User: The target is a bacterial glyoxalase.

Target sequence: MSSNARAIFKRAVPYADDAMNLPVADVDVAIPYYEKTFGFRVVSRQEAPHKSVILARDQIKIGLAENSGDPSQEGCYFEVDNVEAAFAEIKGKQPGGGDIEINKHGESTSRVFFVVAPDGLCYMIGQPQPG

Starting minibinder: SEEIRRVRLKAKEVRSIMRFYAPEFVKSPAAIEFVDLVWELYLEGADREEFEELLSEYDFSEEFRKTIRELFEKLRELKERLDELLQ

In silico complex, binder last:
């Protein structure tokens, strides 16, 4: 067991209900960012109906696509098992941004932080807490 | 300007919180529909009364109502700030 065990990405929940079709301007430019920042790996590429790539990490897959969507209007939630571990991994590779925020909503509490990709996509990375 | 971008980013963060917590509370298309409509109310500069009228059309738990009211108030404040910056 690693003493600095990486967080496990458990779910990807997009705004638009399709985590396999997240809009980007240029798939080839985007891939290195996702590999370095989030630790994704490329598992497939397609050229039709538009240039796209499937990325995978742990228990999730996402798709980046040159689908003419507006990345600044889209986002995705990554649920992780350990948000502090995810924060250390991700924010240590990307300067700037905020800290982990604790959000209490009724009986529910979550701990989250945000990462905005170069294309404008907003990722919320979080760990739900028991009420 | 950079201030405008920061305010828009904060609003986007609030949207993300609403958009992803609705399925956790209600597990229904109605909650997702509602939070997307709240985003439209933000873009339009709607006031609290308009929000409450919309909310009254839905049968959500008091816990969800309390949460979404707090988030809408944050959005309303951000919209006011954005409007000042764009004047």

Every structure and binding outcome here comes from computation rather than measurement.

Is F20->M in the binder an upgrade?

Expert: No, it is predicted to be more of a sidegrade, so the starting design remains the reference. In helix 1, F20 rests against target V13, P14, Y15, C76, Y77 and M124. Methionine covers much of this patch but misses P14 and C76, and hydrogen bonds from binder K12 and S16 disappear. A long, nonpolar side chain appears able to stand in for the ring.

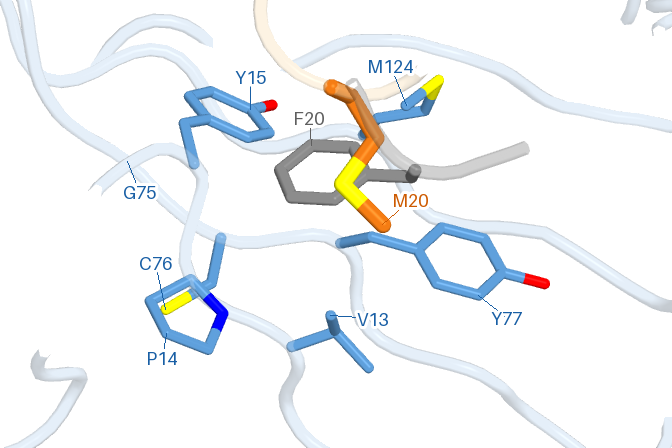
F20->M beside target V13, Y15, Y77 and M124, with the old side chain gray, the new one orange and target residues blue. Only one of the repeated predictions is pictured each time, with dashes for its possible hydrogen bonds; the discussion ignores those that don't recur across predictions.

User: Give me a call on K10->R with P23->V: keep, cut, or indifferent?

Expert: Keep; predicted binding improves greatly, and this mutant becomes the reference. Both edits are in helix 1. Where K10 only grazes target E101, arginine forms a salt bridge with it. P23 has no stable contact, while valine brushes target V13, P14 and Y15, and the binder shifts on the surface. The charge pair could help, as could freeing the backbone from proline, but their effects are not separated.

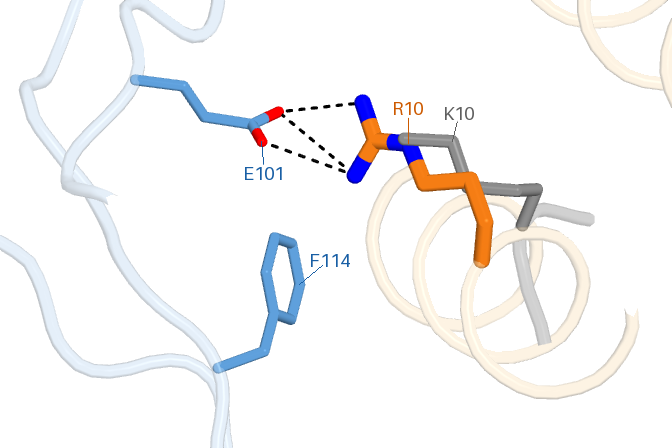
K10->R with target E101 and F114.

User: Is the mutant with R10->L, E13->V and E63->Y predicted to strengthen or weaken binding?

Expert: It is predicted to weaken it sharply. In the reference, R10 pairs with target E101, E13 lies against target F114, and E63 in helix 4 hydrogen-bonds to the backbone of target E107. The mutant cannot be placed reliably, so its contacts are unknown. Leucine cannot form the salt bridge, though any of the edits could contribute.

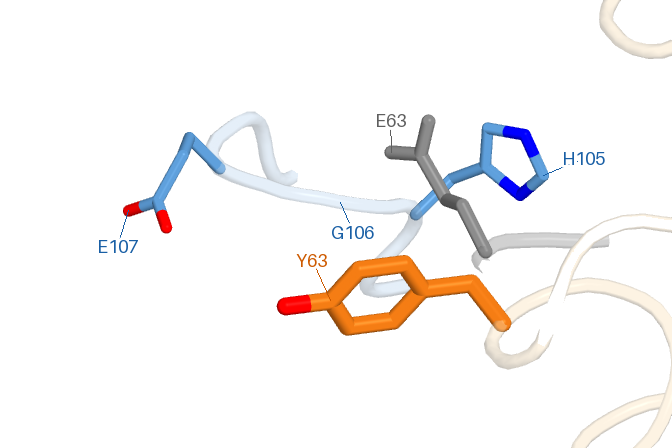
E63->Y with target H105, G106 and E107.

User: Is T67->D an upgrade?

Expert: No, a predicted sidegrade, and threonine stays. T67 in helix 4 only skims target K104 and G106. Aspartate hydrogen-bonds to target H105 and the G106 backbone, while binder F20 and Y21 lose their respective contacts with those residues. The gains and losses may cancel.

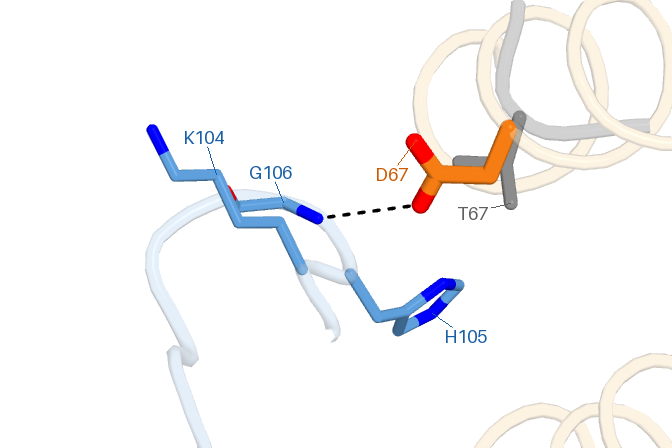
T67->D with target K104, H105 and G106.

User: What is the call on E13->S: keep, cut, or indifferent?

Expert: Cut; computed binding is much worse. Both glutamate and serine touch target F114 from helix 1, and the contacts do not explain so large a drop. Serine may cover the aromatic ring less well, and it generally supports a helix less well than glutamate.

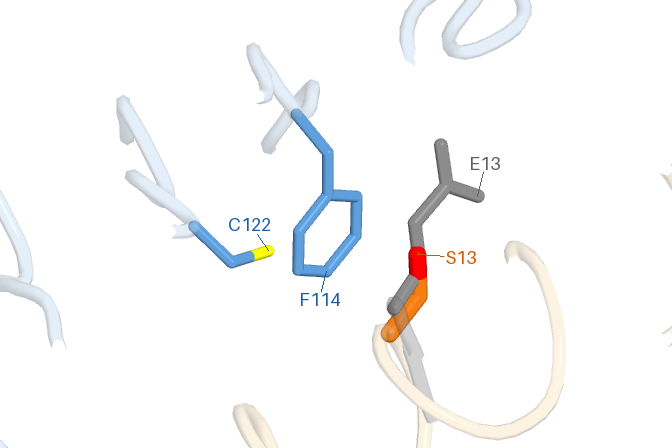
E13->S with target F114 and C122.

User: Should K12->Y with E24->W strengthen or weaken binding?

Expert: The pair is predicted to weaken it greatly. K12 in helix 1 hydrogen-bonds to the backbones of target S72 and G120 and lies against V116 and C122, whereas tyrosine merely rests on S72. Farther along the helix, tryptophan gives up the salt bridge from E24 to target R11 and gains contact with target P14, including a backbone hydrogen bond. Either ring may be a poor exchange for a well-placed charge.

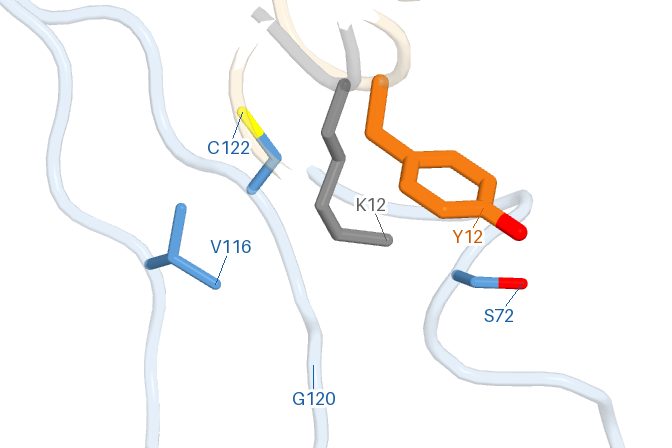
K12->Y with target S72, V116, G120 and C122.

User: Is F25->A an upgrade?

Expert: No, a predicted downgrade. F25 in helix 1 sits against target H105 and S108, while alanine hardly reaches H105. Binder I17 also loses touch with target N103. The ring probably supplies the bulk needed to meet the strands on either side of this target loop.

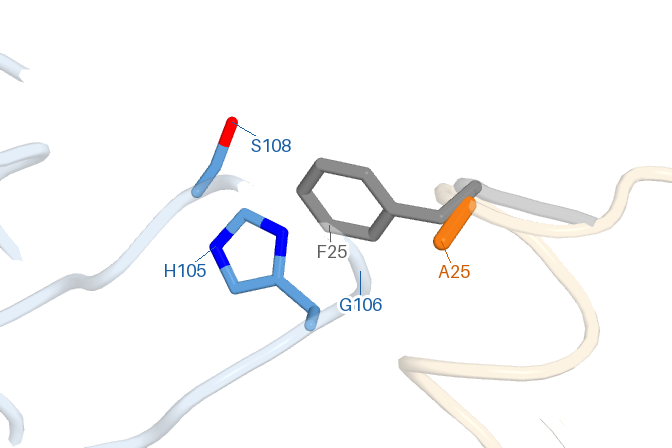
F25->A with target H105, G106 and S108.

User: Keep, cut, or indifferent on E13->W?

Expert: Cut; modelled binding worsens. Tryptophan retains the contact with target F114 and adds G98, but binder E63 loses its hydrogen bond to the backbone of target E107. Since serine also fares poorly, position 13 may want an intermediate size or a polar tip at glutamate's reach.

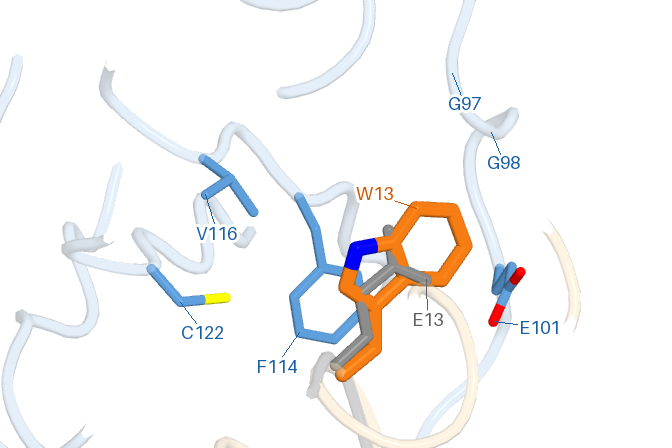
E13->W with target G98, E101, F114 and V116.

User: Is F20->S predicted to strengthen or weaken binding?

Expert: Predicted to weaken it, by a wide margin. The reference's F20 nestles among target V13, Y77, H105 and M124, and with serine no dependable bound arrangement emerges. Given that methionine is tolerated in the starting design, serine is probably too small and polar for this largely hydrophobic patch.

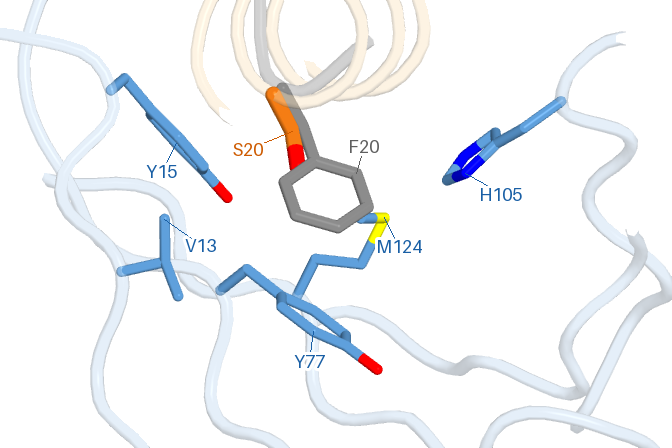
F20->S with target V13, Y15, Y77, H105 and M124.

User: Is Y21->Q with E24->Y an upgrade?

Expert: No, the prediction is a downgrade. Y21 in helix 1 leans on target H105 and G106, while glutamine hydrogen-bonds to target N103, H105 and the K104 backbone. Tyrosine at 24 still meets target V13 and R11, but a hydrogen bond replaces the salt bridge. The new bonds may not repay the lost charge pair or the lost ring at 21.

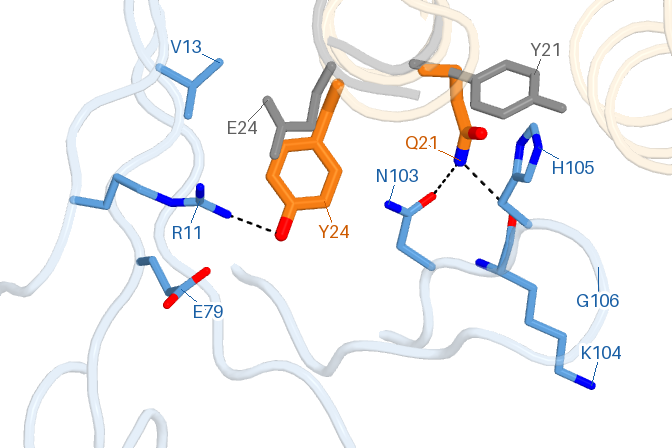
Y21->Q and E24->Y with target R11, V13, N103, K104 and H105.

User: Give me a call on R10->H, E24->W and E63->I together.

Expert: Cut; predicted binding falls steeply. Histidine makes no lasting contact in place of the bridge to target E101. Tryptophan abandons target R11 and lies on V13, Y77 and M124, and isoleucine only brushes target K104 instead of bonding to the E107 backbone. The binder shifts, and its K12 loses the bond to target G120. Losing both salt bridges is a plausible cause, though no edit is isolated.

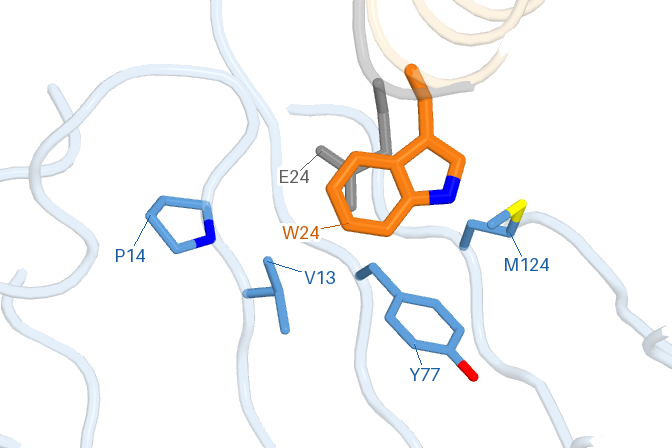
E24->W with target V13, P14, Y77 and M124, with the old binder laid onto the new pose.

User: Would R10->M with R19->Q strengthen or weaken binding?

Expert: It is expected to weaken it greatly. At position 19 in helix 1, glutamine touches target Y15 as arginine does. Methionine at 10 loses the salt bridge to target E101 and finds no stable partner. That points toward position 10, although the glutamate's missing partner cannot be separated from any effect of R19->Q.

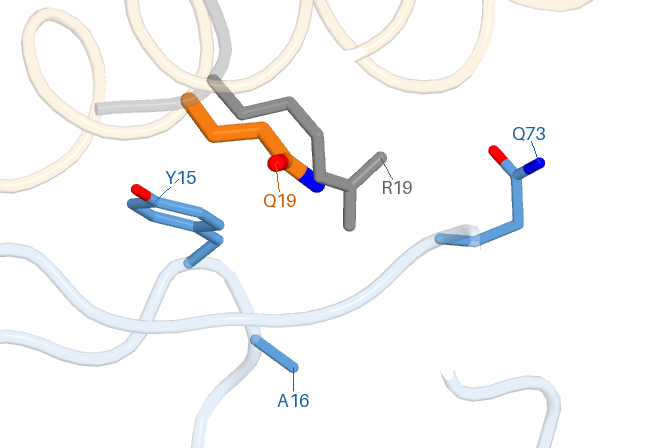
R19->Q with target Y15, A16 and Q73.

User: Is the combination of R19->M, E24->W and E63->Y an upgrade?

Expert: No, a large predicted downgrade. The binder adopts a different pose, with position 19 moving from target Y15 to Q73 and position 63 from target G106 and E107 to N103. W24 covers target V13, Y15, Y77 and M124 without the bridge to R11. Tryptophan may compete for the patch that binder F20 occupies in the reference, but the other edits could also drive the rearrangement.

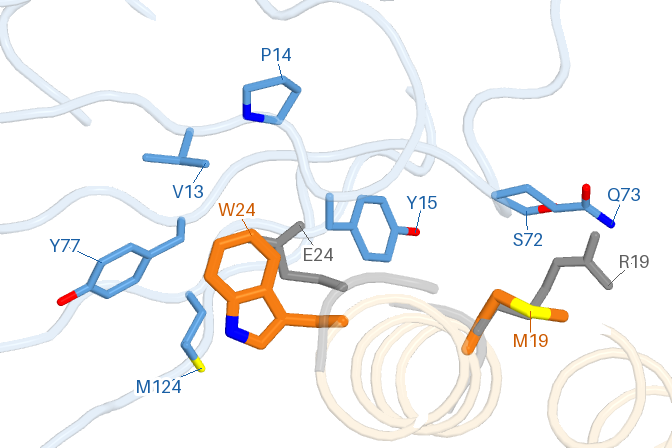
E24->W and R19->M with target V13, Y15, Q73, Y77 and M124, with the old binder laid onto the new pose.

User: And E13->Q: keep, cut, or indifferent?

Expert: Indifferent; predicted binding is about flat, so E13 stays. Glutamine preserves the contact with target F114 and adds a hydrogen bond to the backbone of target G97. Set beside serine and tryptophan, this suggests that glutamate's size and shape matter more here than its charge.

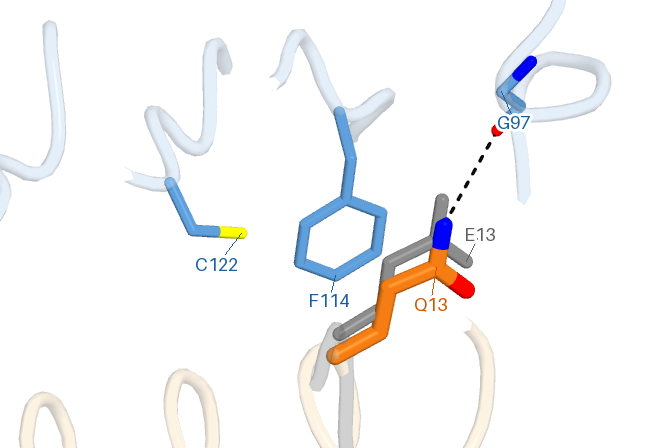
E13->Q with target G97, F114 and C122.

User: Is E24->M predicted to strengthen or weaken binding?

Expert: Predicted to weaken it. Methionine still touches target V13 but cannot pair with target R11. Because this edit comes alone, it is the clearest sign that the negative charge at 24 is useful, and it agrees with the poor results of the mutants carrying aromatic residues there.

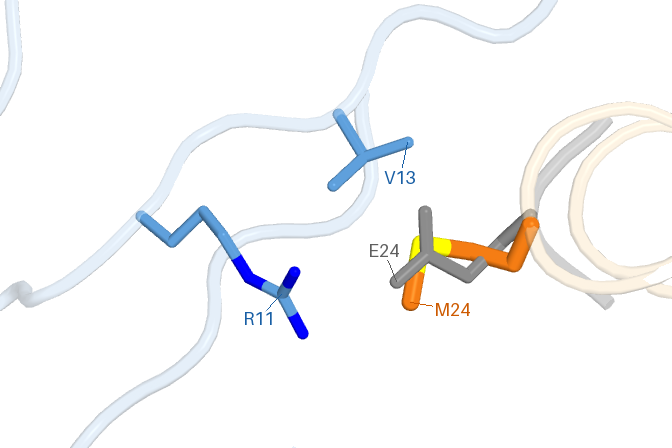
E24->M with target R11 and V13.

User: Is F20->P an upgrade?

Expert: No, it is predicted to be a severe downgrade. The ring that meets target V13, Y77, H105 and M124 is gone, and the binder's placement becomes uncertain. Like serine, proline probably leaves the patch unfilled. It also lacks a backbone amide hydrogen and may distort helix 1.

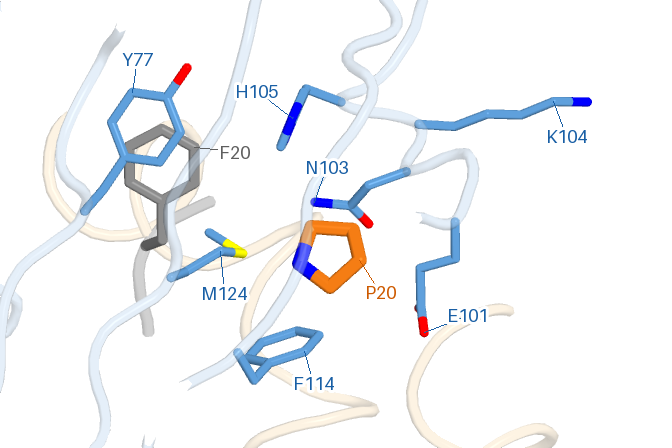
F20->P with target Y77, H105, F114 and M124, with the mutant laid onto the earlier design's pose.

User: Give me a call on R19->A: keep, cut, or indifferent?

Expert: Keep; computed binding improves, making this the reference. Alanine touches target Y15 as arginine does. Binder V23 settles onto target V13, and binder E63 and F64 onto target H105, while some contacts with the target's H105 to E107 stretch are lost. A small, helix-favoring residue may seat more easily against Y15. Similar changes around H105 occur in mutants that fare worse, so they alone do not explain the gain.

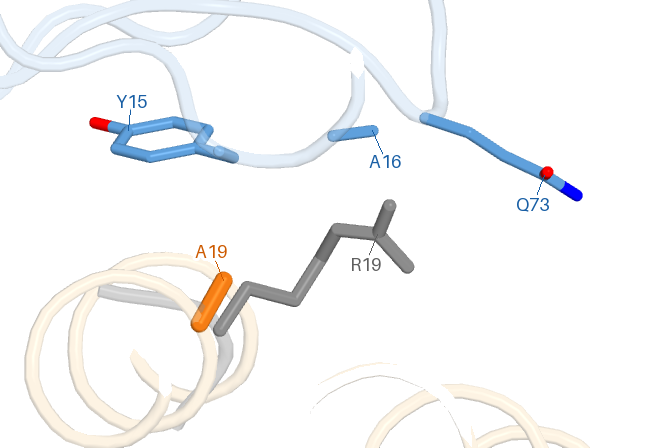
R19->A with target Y15, A16 and Q73.

User: Are L9->I, L37->R and T67->S together predicted to strengthen or weaken binding?

Expert: Predicted to strengthen it, and all three enter the reference. In helix 1, isoleucine only grazes target V116, which leucine rests against. Position 37 in helix 2 has no persistent target contact before or after, and serine keeps the hydrogen bond that T67 now makes to target H105. Binder K12 also loses contact with target V116 and C122. These contacts do not account for the improvement, and no single edit can take the credit.

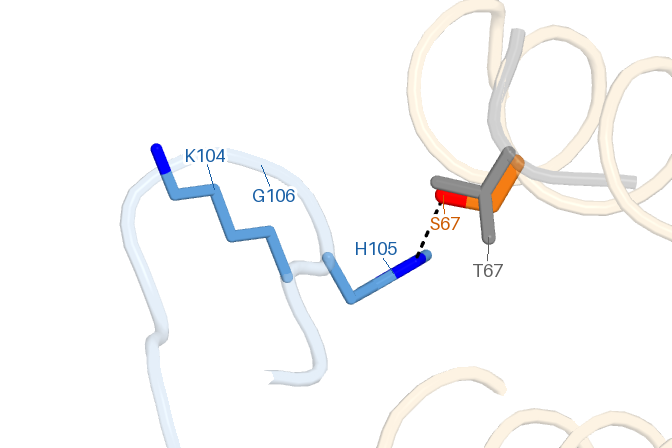
T67->S with target K104, H105 and G106.

User: Is E24->Y with S67->A an upgrade?

Expert: No, a large downgrade in predicted binding. Tyrosine lies against target R11 and Y77 and hydrogen-bonds to target E79, but forfeits the salt bridge to R11. Alanine lacks the hydroxyl that bonds to target H105, and only skims it and K104. Both lost polar interactions may contribute.

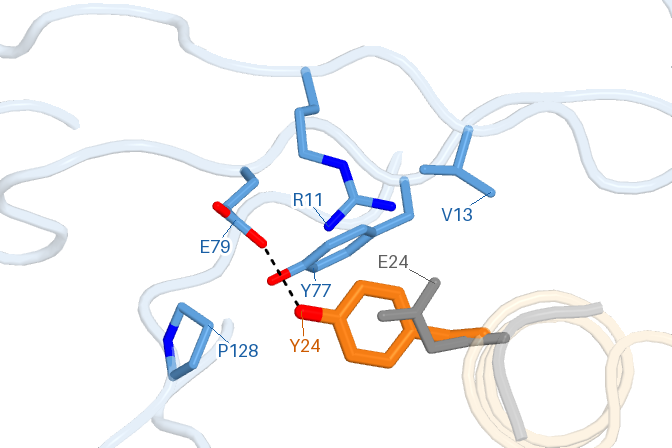
E24->Y with target R11, V13, Y77 and E79.

User: Which design comes out best, and what does this target want from a binder?

Expert: The best carries L9->I, K10->R, R19->A, P23->V, L37->R and T67->S. It is predicted to bind far better than the start, with a confidently modelled interface.

Final sequence: SEEIRRVRIRAKEVRSIMAFYAVEFVKSPAAIEFVDRVWELYLEGADREEFEELLSEYDFSEEFRKSIRELFEKLRELKERLDELLQ

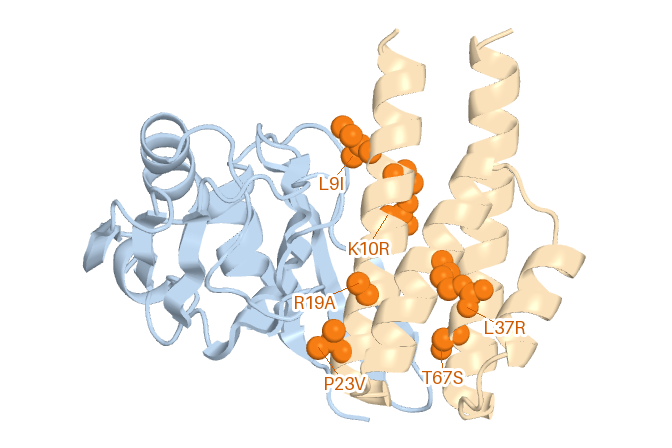
The whole final complex, with the target pale blue, the binder pale orange and side chains that differ from the start as orange spheres.

The predictions favor an interface carried by helix 1, with a large hydrophobic residue at 20 against target V13, Y77 and M124. Phenylalanine serves, and methionine does about as well in the starting design. On either side they favor complementary charges, arginine at 10 for target E101 and glutamate at 24 for target R11, although only the latter is supported by a lone edit.

Position 13 suits glutamate or glutamine against target F114, position 19 suits alanine against target Y15, and position 25 does better with phenylalanine than alanine against target H105 and S108. Binder K12, Y21 and V23 also look worth retaining, on evidence from combined edits. Helix 4 meets the target around H105 and G106 through E63, F64 and a small hydrogen-bonding residue at 67.

The predictions argue against serine or proline at 20, a tiny or very bulky residue at 13, and trading either salt bridge for nonpolar or aromatic contact. Added hydrogen bonds alone are no assurance of better predicted binding.